The target is a viral minor tail protein, or possibly one domain of it: MSVSINIGHTPNYATVYVGSLRLEFSYQTVIAFYGPDDSAVSVNAWGPTTGKHLNRVDGGDKANRVERDEFTRRLDAQLSKIGLS

The starting binder is a nanobody (VHH): EVQLVESGGGLVQPGGSLRLSCAASDYPFISLAMGWYRQAPGKGREFVAAIYLGGGTKYADSVKGRFTISRDNSKNTVYLQMNSLRAEDTAVYYCAALLITNEVEVYWGQGTQVTVSS

Backbone model:
Amino acid sequence: MSVSINIGHTPNYATVYVGSLRLEFSYQTVIAFYGPDDSAVSVNAWGPTTGKHLNRVDGGDKANRVERDEFTRRLDAQLSKIGLS
Amino acid sequence: EVQLVESGGGLVQPGGSLRLSCAASDYPFISLAMGWYRQAPGKGREFVAAIYLGGGTKYADSVKGRFTISRDNSKNTVYLQMNSLRAEDTAVYYCAALLITNEVEVYWGQGTQVTVSS
């Protein structure tokens, strides 16, 4: 059974905006970003619940997902462009 | 582990004011963004206001002109001044902080109840 329980603090899934940068979170972990110049969805490096959140983000398009270290590097570049890192 | 502690909630009449505070417990680092979200019973968590490291702010349309977010960067503390409160502002208010540790992460507080009732 796939039941999402938000017990107190951290929602299971959240969208957070930082200026023009949109971030998608599975719990506390960023799994996708959409910035002014670049966008990416991460490969699943976690478990089945994050897999569900990733499928929600990109419709299950696993072939276009990005390995975590490349994902992180590209996200940092977008953060630098909007003046935050 | 980062902990965010909200305070300042309570019961207030329509038209009244409250000031919420959110501080990062024992963690003197500067976050990329801090903000407030709220959740009414049976509803999803919705954005209220955010303040970014550079000082920029963003507000939900429903609170513009009534709420003001401010920040003490030296303490990673954010404040939400809520004026002209309405019944529809009734919710649990959650503080959120966007941090870089090994990667970008979001942290949430435990929430503080705001009730606007005549």
């Amino acid at each position: 059974m796939s039941v999402s329980i938000n017990i107190g603090h951290t929602p299971n899934y959240a969208t957070v905006y930082v200026g023009s940068l949109r971030l998608e979170f599975s719990y506390q972990t960023v799994i996708a970003f959409y910035g002014p110049d670049d966008s990416a969805v991460s490969v699943n490096a976690w478990g089945p619940t994050t897999g569900k959140h990733l499928n929600r983000v990109d419709g299950g398009d696993k072939a276009n997902r990005v390995e975590r270290d490349e994902f992180t590097r590209r996200l940092d570049a977008q953060l630098s462009k909007i003046g935050l890192s | 582990e980062v902990q965010l502690v909200e305070s300042g909630g309570g019961l207030v009449q329509p038209g009244g004011s409250l000031r919420l505070s959110c501080a990062a417990s024992d963690y003197p680092f500067i976050s990329l963004a801090m903000g407030w979200y709220r959740q009414a019973p049976g509803k999803g968590r919705e954005f209220v206001a955010a303040i970014y490291l550079g000082g920029g702010t963003k507000y939900a349309d429903s609170v513009k002109g009534r709420f003001t977010i401010s920040r003490d960067n030296s303490k990673n503390t954010v404040y939400l001044q809520m004026n002209s409160l309405r019944a529809e502002d009734t919710a649990v208010y959650y503080c959120a902080a966007l941090l870089i540790t090994n990667e970008v992460e979001v942290y949430w507080g435990q929430g503080t109840q705001v009730t606007v009732s005549s």

The site is largely hydrophobic. The starting binder rests against target V18, L23 and F25 on strands, L75 and L79 on a helix, and Q28 and L84 in loops, mainly using its binding loops CDR1, CDR2 and CDR3.

All structures and outcomes here are computed, and none is measured. Each step mutates the parent, the best design so far, and is compared with it. Numbering is sequential along each chain rather than by an antibody scheme, and residues belong to the binder unless marked as the target's.

Q: In CDR3, L98 packs on target L23 and F25, V104 on target L75, and E105 grazes target F25 and Q28. What's the verdict on L98→F/V104→I/E105→H?

A: Unfavourable, with weaker predicted binding, so the parent stays. The variant has no dependable pose from which to read contacts. Enlarging two packed side chains may crowd the interface, though the lost charge at 105 could also matter.

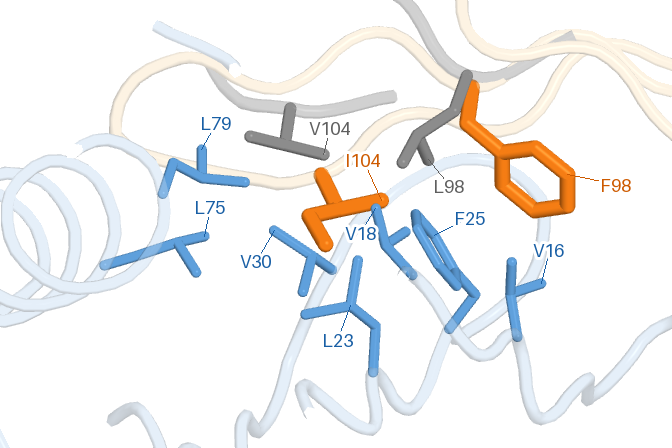
V104→I/L98→F overlaid on the parent's pose near target L23, F25 and L75, with old side chains gray, new ones orange and target residues blue. These views use one predicted model apiece and draw its polar contacts as dashes; the text goes by what most predictions agree on, which may be fewer bonds.

Q: L32 in CDR1 lies against target L79 and L84, L53 in CDR2 brushes target L84, and Y107 in CDR3 rests on target Q28. Does L32→S/L53→F/Y107→D bind more tightly or more loosely than the parent?

A: More loosely, by prediction, and it is dropped. Its placement is uncertain. Small, polar serine seems a poor partner for two leucines, and aspartate gives up the ring at 107.

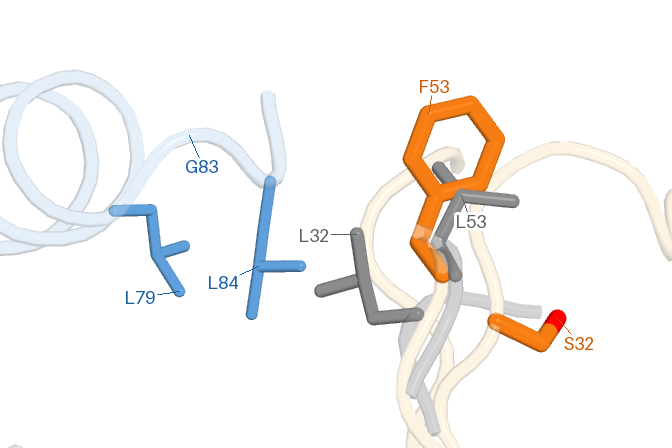
L32→S/L53→F overlaid on the parent's pose, with target L79, G83 and L84.

Q: L32 and L53 again face target L84, with L32 also on target L79, while L98 meets target L23 and F25. Can I order L32→I/L53→F/L98→W without worrying about losing binding?

A: No, predicted binding drops, and the parent stays. No reliable complex emerges. All three replacements are hydrophobic, which suggests a problem of shape, perhaps too much bulk at 98 or 53.

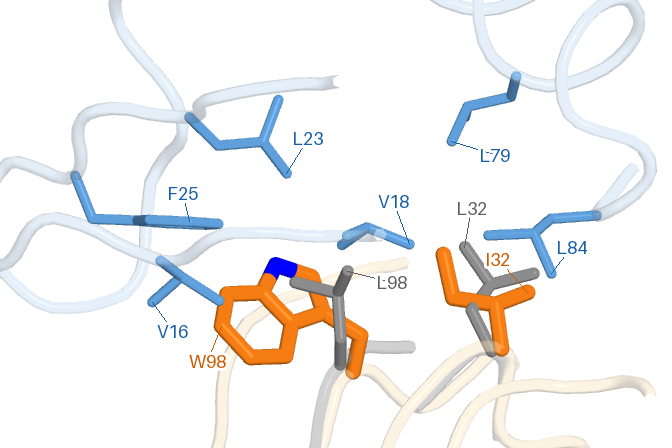
L32→I/L98→W overlaid on the parent's pose, with target L23, F25, L79 and L84.

Q: L32 touches target L79 and L84, and Y52 in CDR2 touches target V18. V106 in CDR3 packs on target F25 and Q28, and its backbone makes hydrogen bonds to the latter. Rate L32→Y/Y52→V/V106→L: helps, hurts, or neutral?

A: It helps in the prediction, and all three mutations carry forward. The pose shifts. Y32 spans target V3, V18 and L84, and V52 moves onto target V3. L106 keeps target F25 and the backbone-to-backbone bond with target Q28, but loses its other contacts with that glutamine.

Elsewhere, A33 gains target V3, Y37 gains target I5 and I100 gains target L79, while L98 leaves target L23. The benefit probably comes from engaging the target's N-terminal strand, though no single mutation can take the credit.

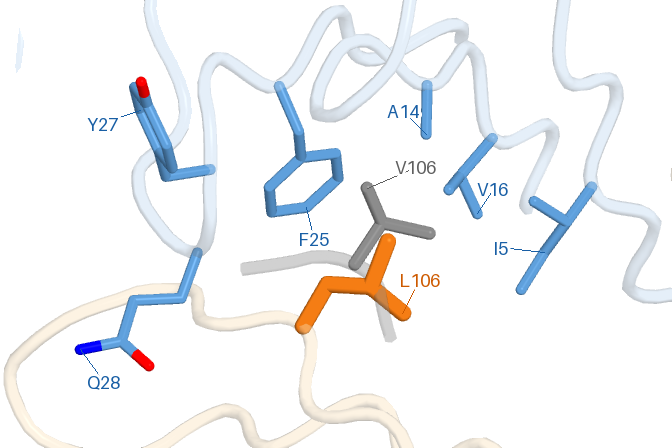
V106→L with target I5, A14, V16, F25, Y27 and Q28.

Q: V52 now sits on target V3, and Y107 on target Q28. In which direction does V52→Y/Y107→H shift affinity?

A: Sharply downward, by prediction, so the parent stays. The variant finds no convincing pose. Tyrosine fitted at 52 in the starting arrangement but may be too large for the shifted one. The histidine's share in the loss is unknown.

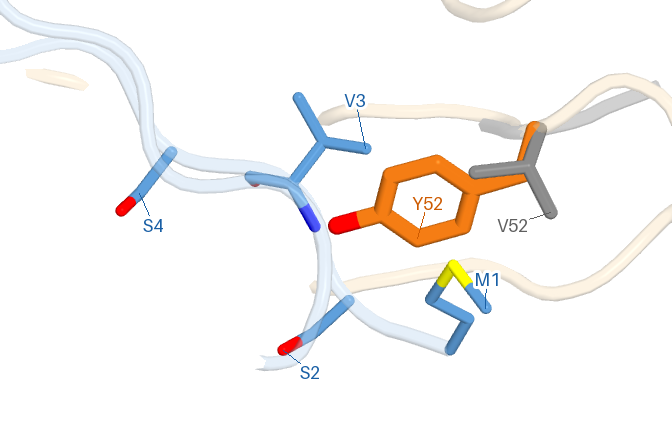
V52→Y overlaid on the parent's pose, with target M1, S2, V3 and S4.

Q: In CDR2, A50 grazes target V3, and K58 grazes target V3 and S4. L106 packs on target F25 and pairs its backbone with target Q28. What's the verdict on A50→M/K58→L/L106→R?

A: Very unfavourable, with much weaker predicted binding, and it is discarded. The complex is poorly defined. Arginine brings a charge to a nonpolar patch, where burying it would be costly, and methionine may crowd position 50.

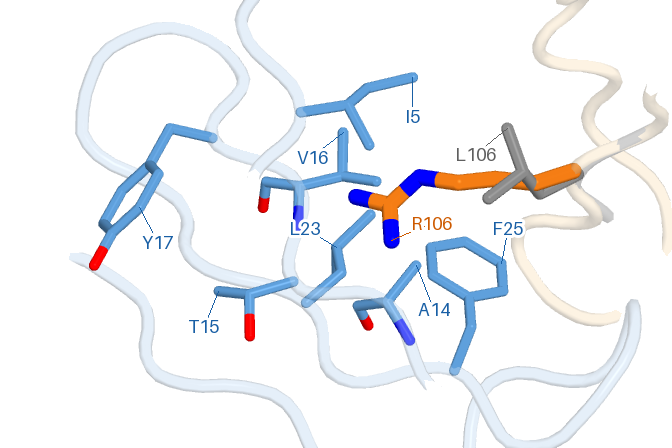
L106→R overlaid on the parent's pose, with target I5, A14, V16, L23 and F25.

Q: S31 and G35 in CDR1 and E103 in CDR3 make no consistent contact with the target in this parent. Is S31→T/G35→L/E103→R a tighter or a looser binder?

A: It is predicted to be tighter and becomes the parent. L35 packs on target I5, while T31 and R103 still make no lasting contact. Leucine plausibly fills space that glycine left empty, although indirect effects from the other two cannot be excluded.

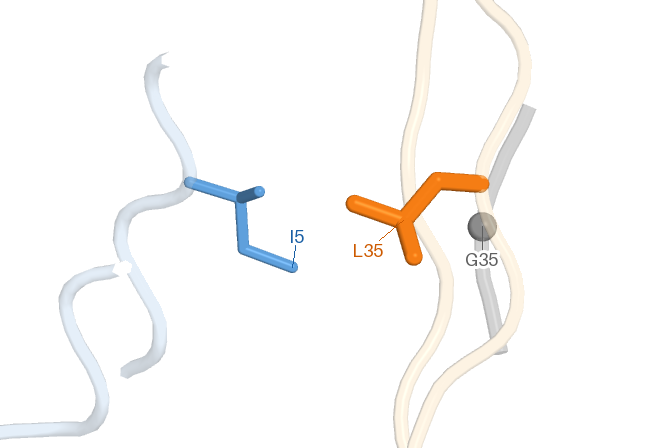
G35→L with target I5.

Q: Y32 covers target V3, V18 and L84, V52 touches target V3, and L106 lies on target F25 with its backbone bonded to target Q28. Can I order Y32→G/V52→T/L106→I without risking binding?

A: No, binding is expected to fall steeply, and the parent stays. The modelled pose cannot be trusted. Glycine removes a broad packing surface, probably the largest cost. Threonine also adds a hydroxyl at a nonpolar contact, and isoleucine branches closer to the backbone than leucine.

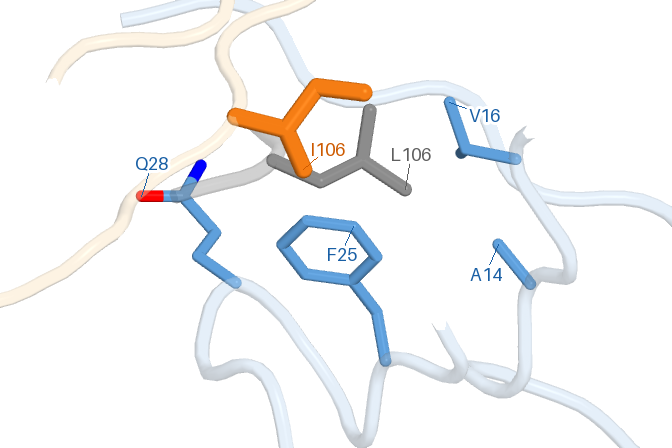
L106→I with target A14, V16, F25 and Q28.

Q: K58 only skims target V3 and S4, I100 in CDR3 packs on target L79 and L84, and Y107 on target Q28. Rate K58→R/I100→L/Y107→F: helps, hurts, or neutral?

A: It helps predicted binding, and this is the new parent. R58 forms a hydrogen bond to the backbone of target V3. L100 keeps target L79 and trades target L84 for V18, F107 stays on target Q28, and L98 gains target V16. Arginine's longer reach and leucine's different branching may both improve the fit.

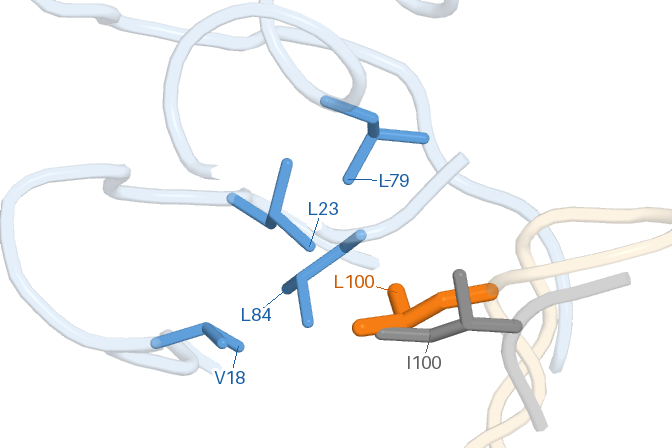
I100→L with target V18, L23, L79 and L84.

Q: Y32 lies across target V3, V18 and L84, and L35 meets target I5. L106 now touches target I5 as well as F25, and keeps its backbone bond to target Q28. Which way does Y32→I/L35→V/L106→S move affinity?

A: Far downward, by prediction, leaving the parent in place. No clear binding mode appears. Each side chain shrinks, which probably opens gaps over the target's hydrophobic strands, with two of the changes falling beside target I5.

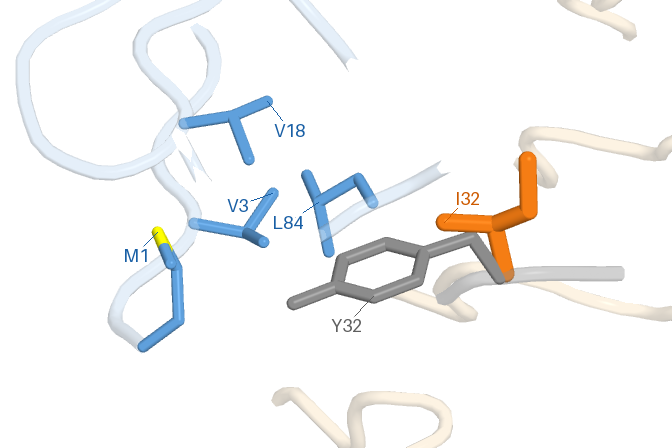
Y32→I overlaid on the parent's pose, with target M1, V3, V18 and L84.

Q: L98 packs on target V16 and F25, and L100 on target V18 and L79. What's the verdict on L98→F/L100→F?

A: Strongly unfavourable for predicted binding, and neither mutation is kept. The binder's position becomes uncertain. Two rigid rings may not fit where the leucines did. Aromatics at 98 also fared poorly in earlier steps, though always alongside other mutations.

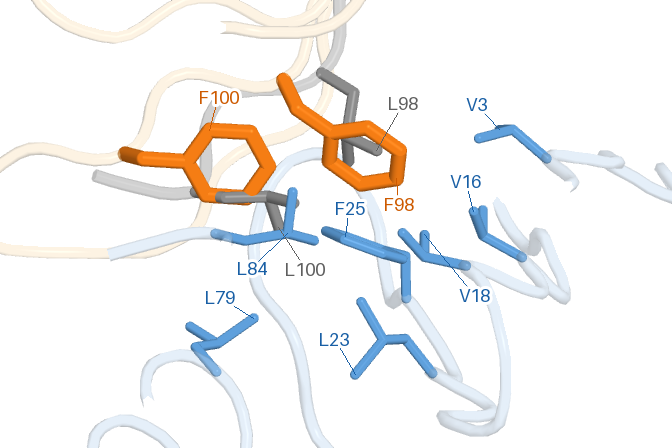
L98→F/L100→F with target V16, V18, L23, F25 and L79.

Q: L35 contacts target I5, and L100 contacts target V18 and L79. L106 packs on target I5 and F25 and bonds to the backbone of target Q28. Does L35→G/L100→I/L106→V bind more tightly or more loosely?

A: Much more loosely, the prediction says, so the leucines stay. The variant settles into no reliable pose. These are all starting residues, but the interface has since shifted, and glycine and valine probably leave target I5 poorly covered.

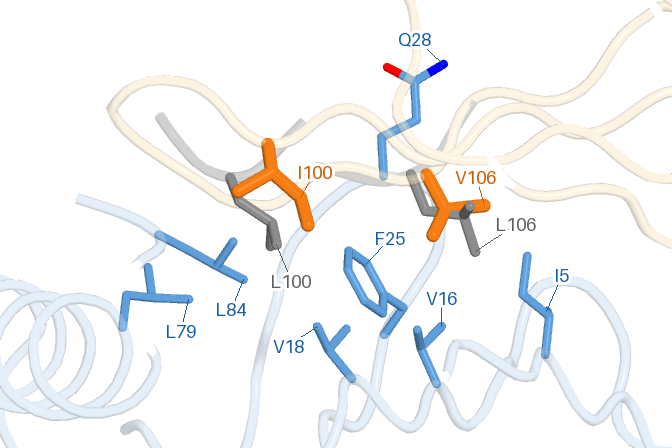
L106→V/L100→I with target I5, V18, F25, Q28 and L79.

Q: V52 rests on target V3, L100 on target V18 and L79, and F107 on target Q28. Can I order V52→Y/L100→I/F107→Y and expect binding to hold?

A: No, predicted binding drops heavily, and the parent stays. Y52 leaves target V3 to pack on target Y17 and hydrogen-bond to its backbone. I100 touches target L79 and L84, and Y107 remains on target Q28.

Meanwhile A33 loses target V3, L98 loses target V16 and L106 loses target I5. The large residue at 52 may be prying the binder off these strands, at a cost its new hydrogen bond does not repay.

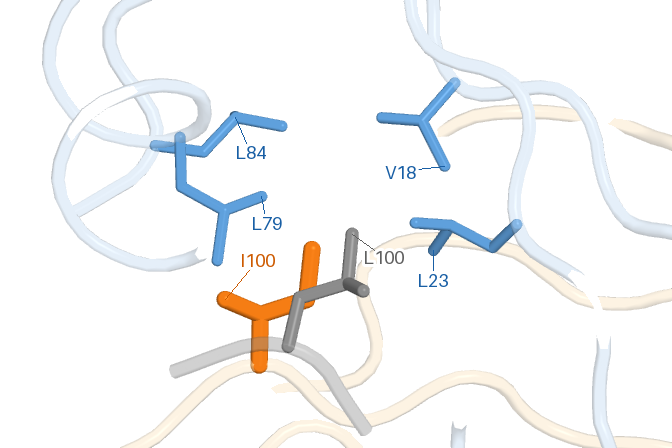
L100→I with target V18, L23, L79 and L84.

Q: N102 in CDR3 has no stable contact with the target, and F107 packs on target Q28. Rate N102→G/F107→Y: helps, hurts, or neutral?

A: It helps, by prediction, and both mutations carry forward. G102 makes no regular contact, Y107 keeps target Q28, and L100 loses target V18. These contacts do not explain the gain, though glycine might let the loop turn more easily. The result suggests that Y107 was not the main trouble in the previous step.

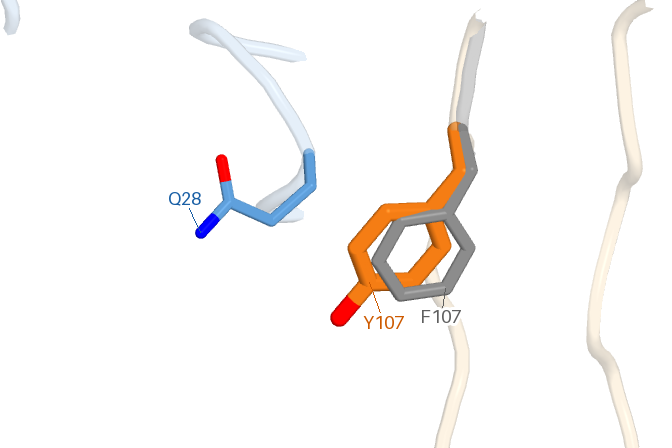
F107→Y with target Q28.

Q: Y32 packs on target V3, V18 and L84 and now hydrogen-bonds to the backbone of target M1. R58 bonds to the backbone of target V3, and L100 touches target L79. In which direction does Y32→L/R58→K/L100→I shift affinity?

A: Predicted affinity falls a long way, and the parent stays. The pose is too uncertain to interpret. Leucine lacks tyrosine's ring and hydroxyl, and lysine only skimmed the target earlier, so both hydrogen bonds to the target's N-terminal end are probably lost.

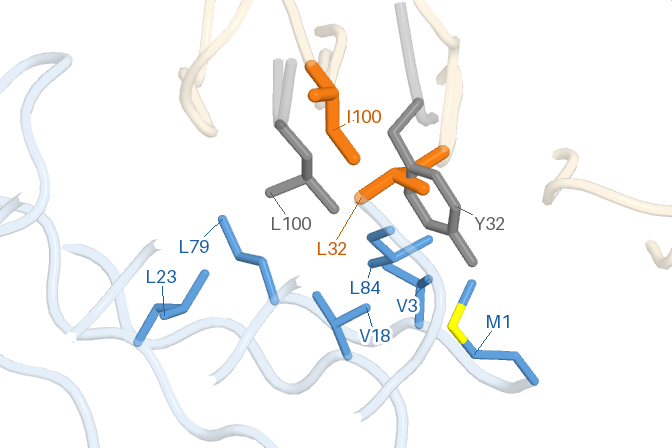
Y32→L/L100→I with target M1, V3, V18, L79 and L84.

Q: V104 packs on target F25, V30 and L75, and E105 brushes target F25 and Q28. L106 lies on target I5 and F25, with its backbone bond to target Q28. What's the verdict on V104→W/E105→Y/L106→F?

A: Very unfavourable, with far weaker binding expected, so it is set aside. No credible complex forms in the model. Three consecutive aromatics likely overfill the space around target F25 and could disturb the backbone pairing.

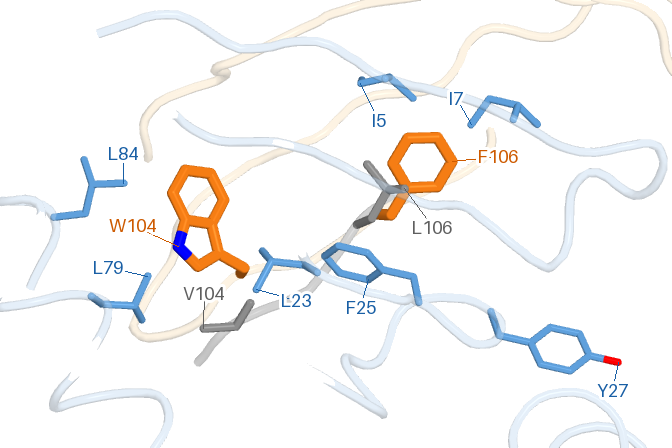
V104→W/L106→F with target I5, I7, L23, F25, Y27 and L79.

The best design overall is the one produced by N102→G/F107→Y. It has a confidently modelled interface and is predicted to bind far better than the start: EVQLVESGGGLVQPGGSLRLSCAASDYPFITYAMLWYRQAPGKGREFVAAIVLGGGTRYADSVKGRFTISRDNSKNTVYLQMNSLRAEDTAVYYCAALLLTGRVELYWGQGTQVTVSS

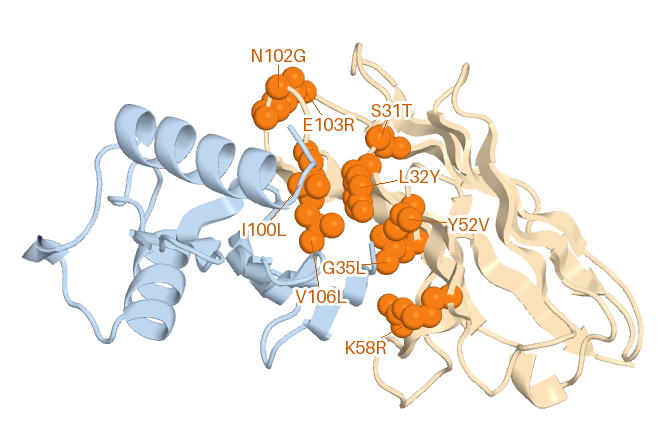
The whole final complex, with the target pale blue, the binder pale orange and side chains that differ from the start as orange spheres.

For this target, the predictions favour close-fitting hydrophobic side chains, backed by hydrogen bonds to the target's backbone. Along its N-terminal end, small A33 and V52 cover target V3, L35 covers target I5, and framework R45 and W108 pack on target I7. Y32, R58 and framework Y37 bond to the backbone of target M1, V3 and I5 respectively. Position 32 suits a large polar aromatic, whose ring can also span target V3, V18 and L84.

In CDR3, the predictions favour modest aliphatic side chains: L98 on target V16 and F25, L100 on target L79, V104 on target F25, V30 and L75, and L106 on target I5 and F25. The backbone at 106 pairs with target Q28, and either tyrosine or phenylalanine at 107 packs against that glutamine.

They argue against aromatics at 98, 100, 104 and 106, charged or small polar residues at 106, and, once the pose has shifted, tyrosine at 52 or smaller residues at 32 and 35. Every step combined mutations, so these preferences are inferences from groups of changes.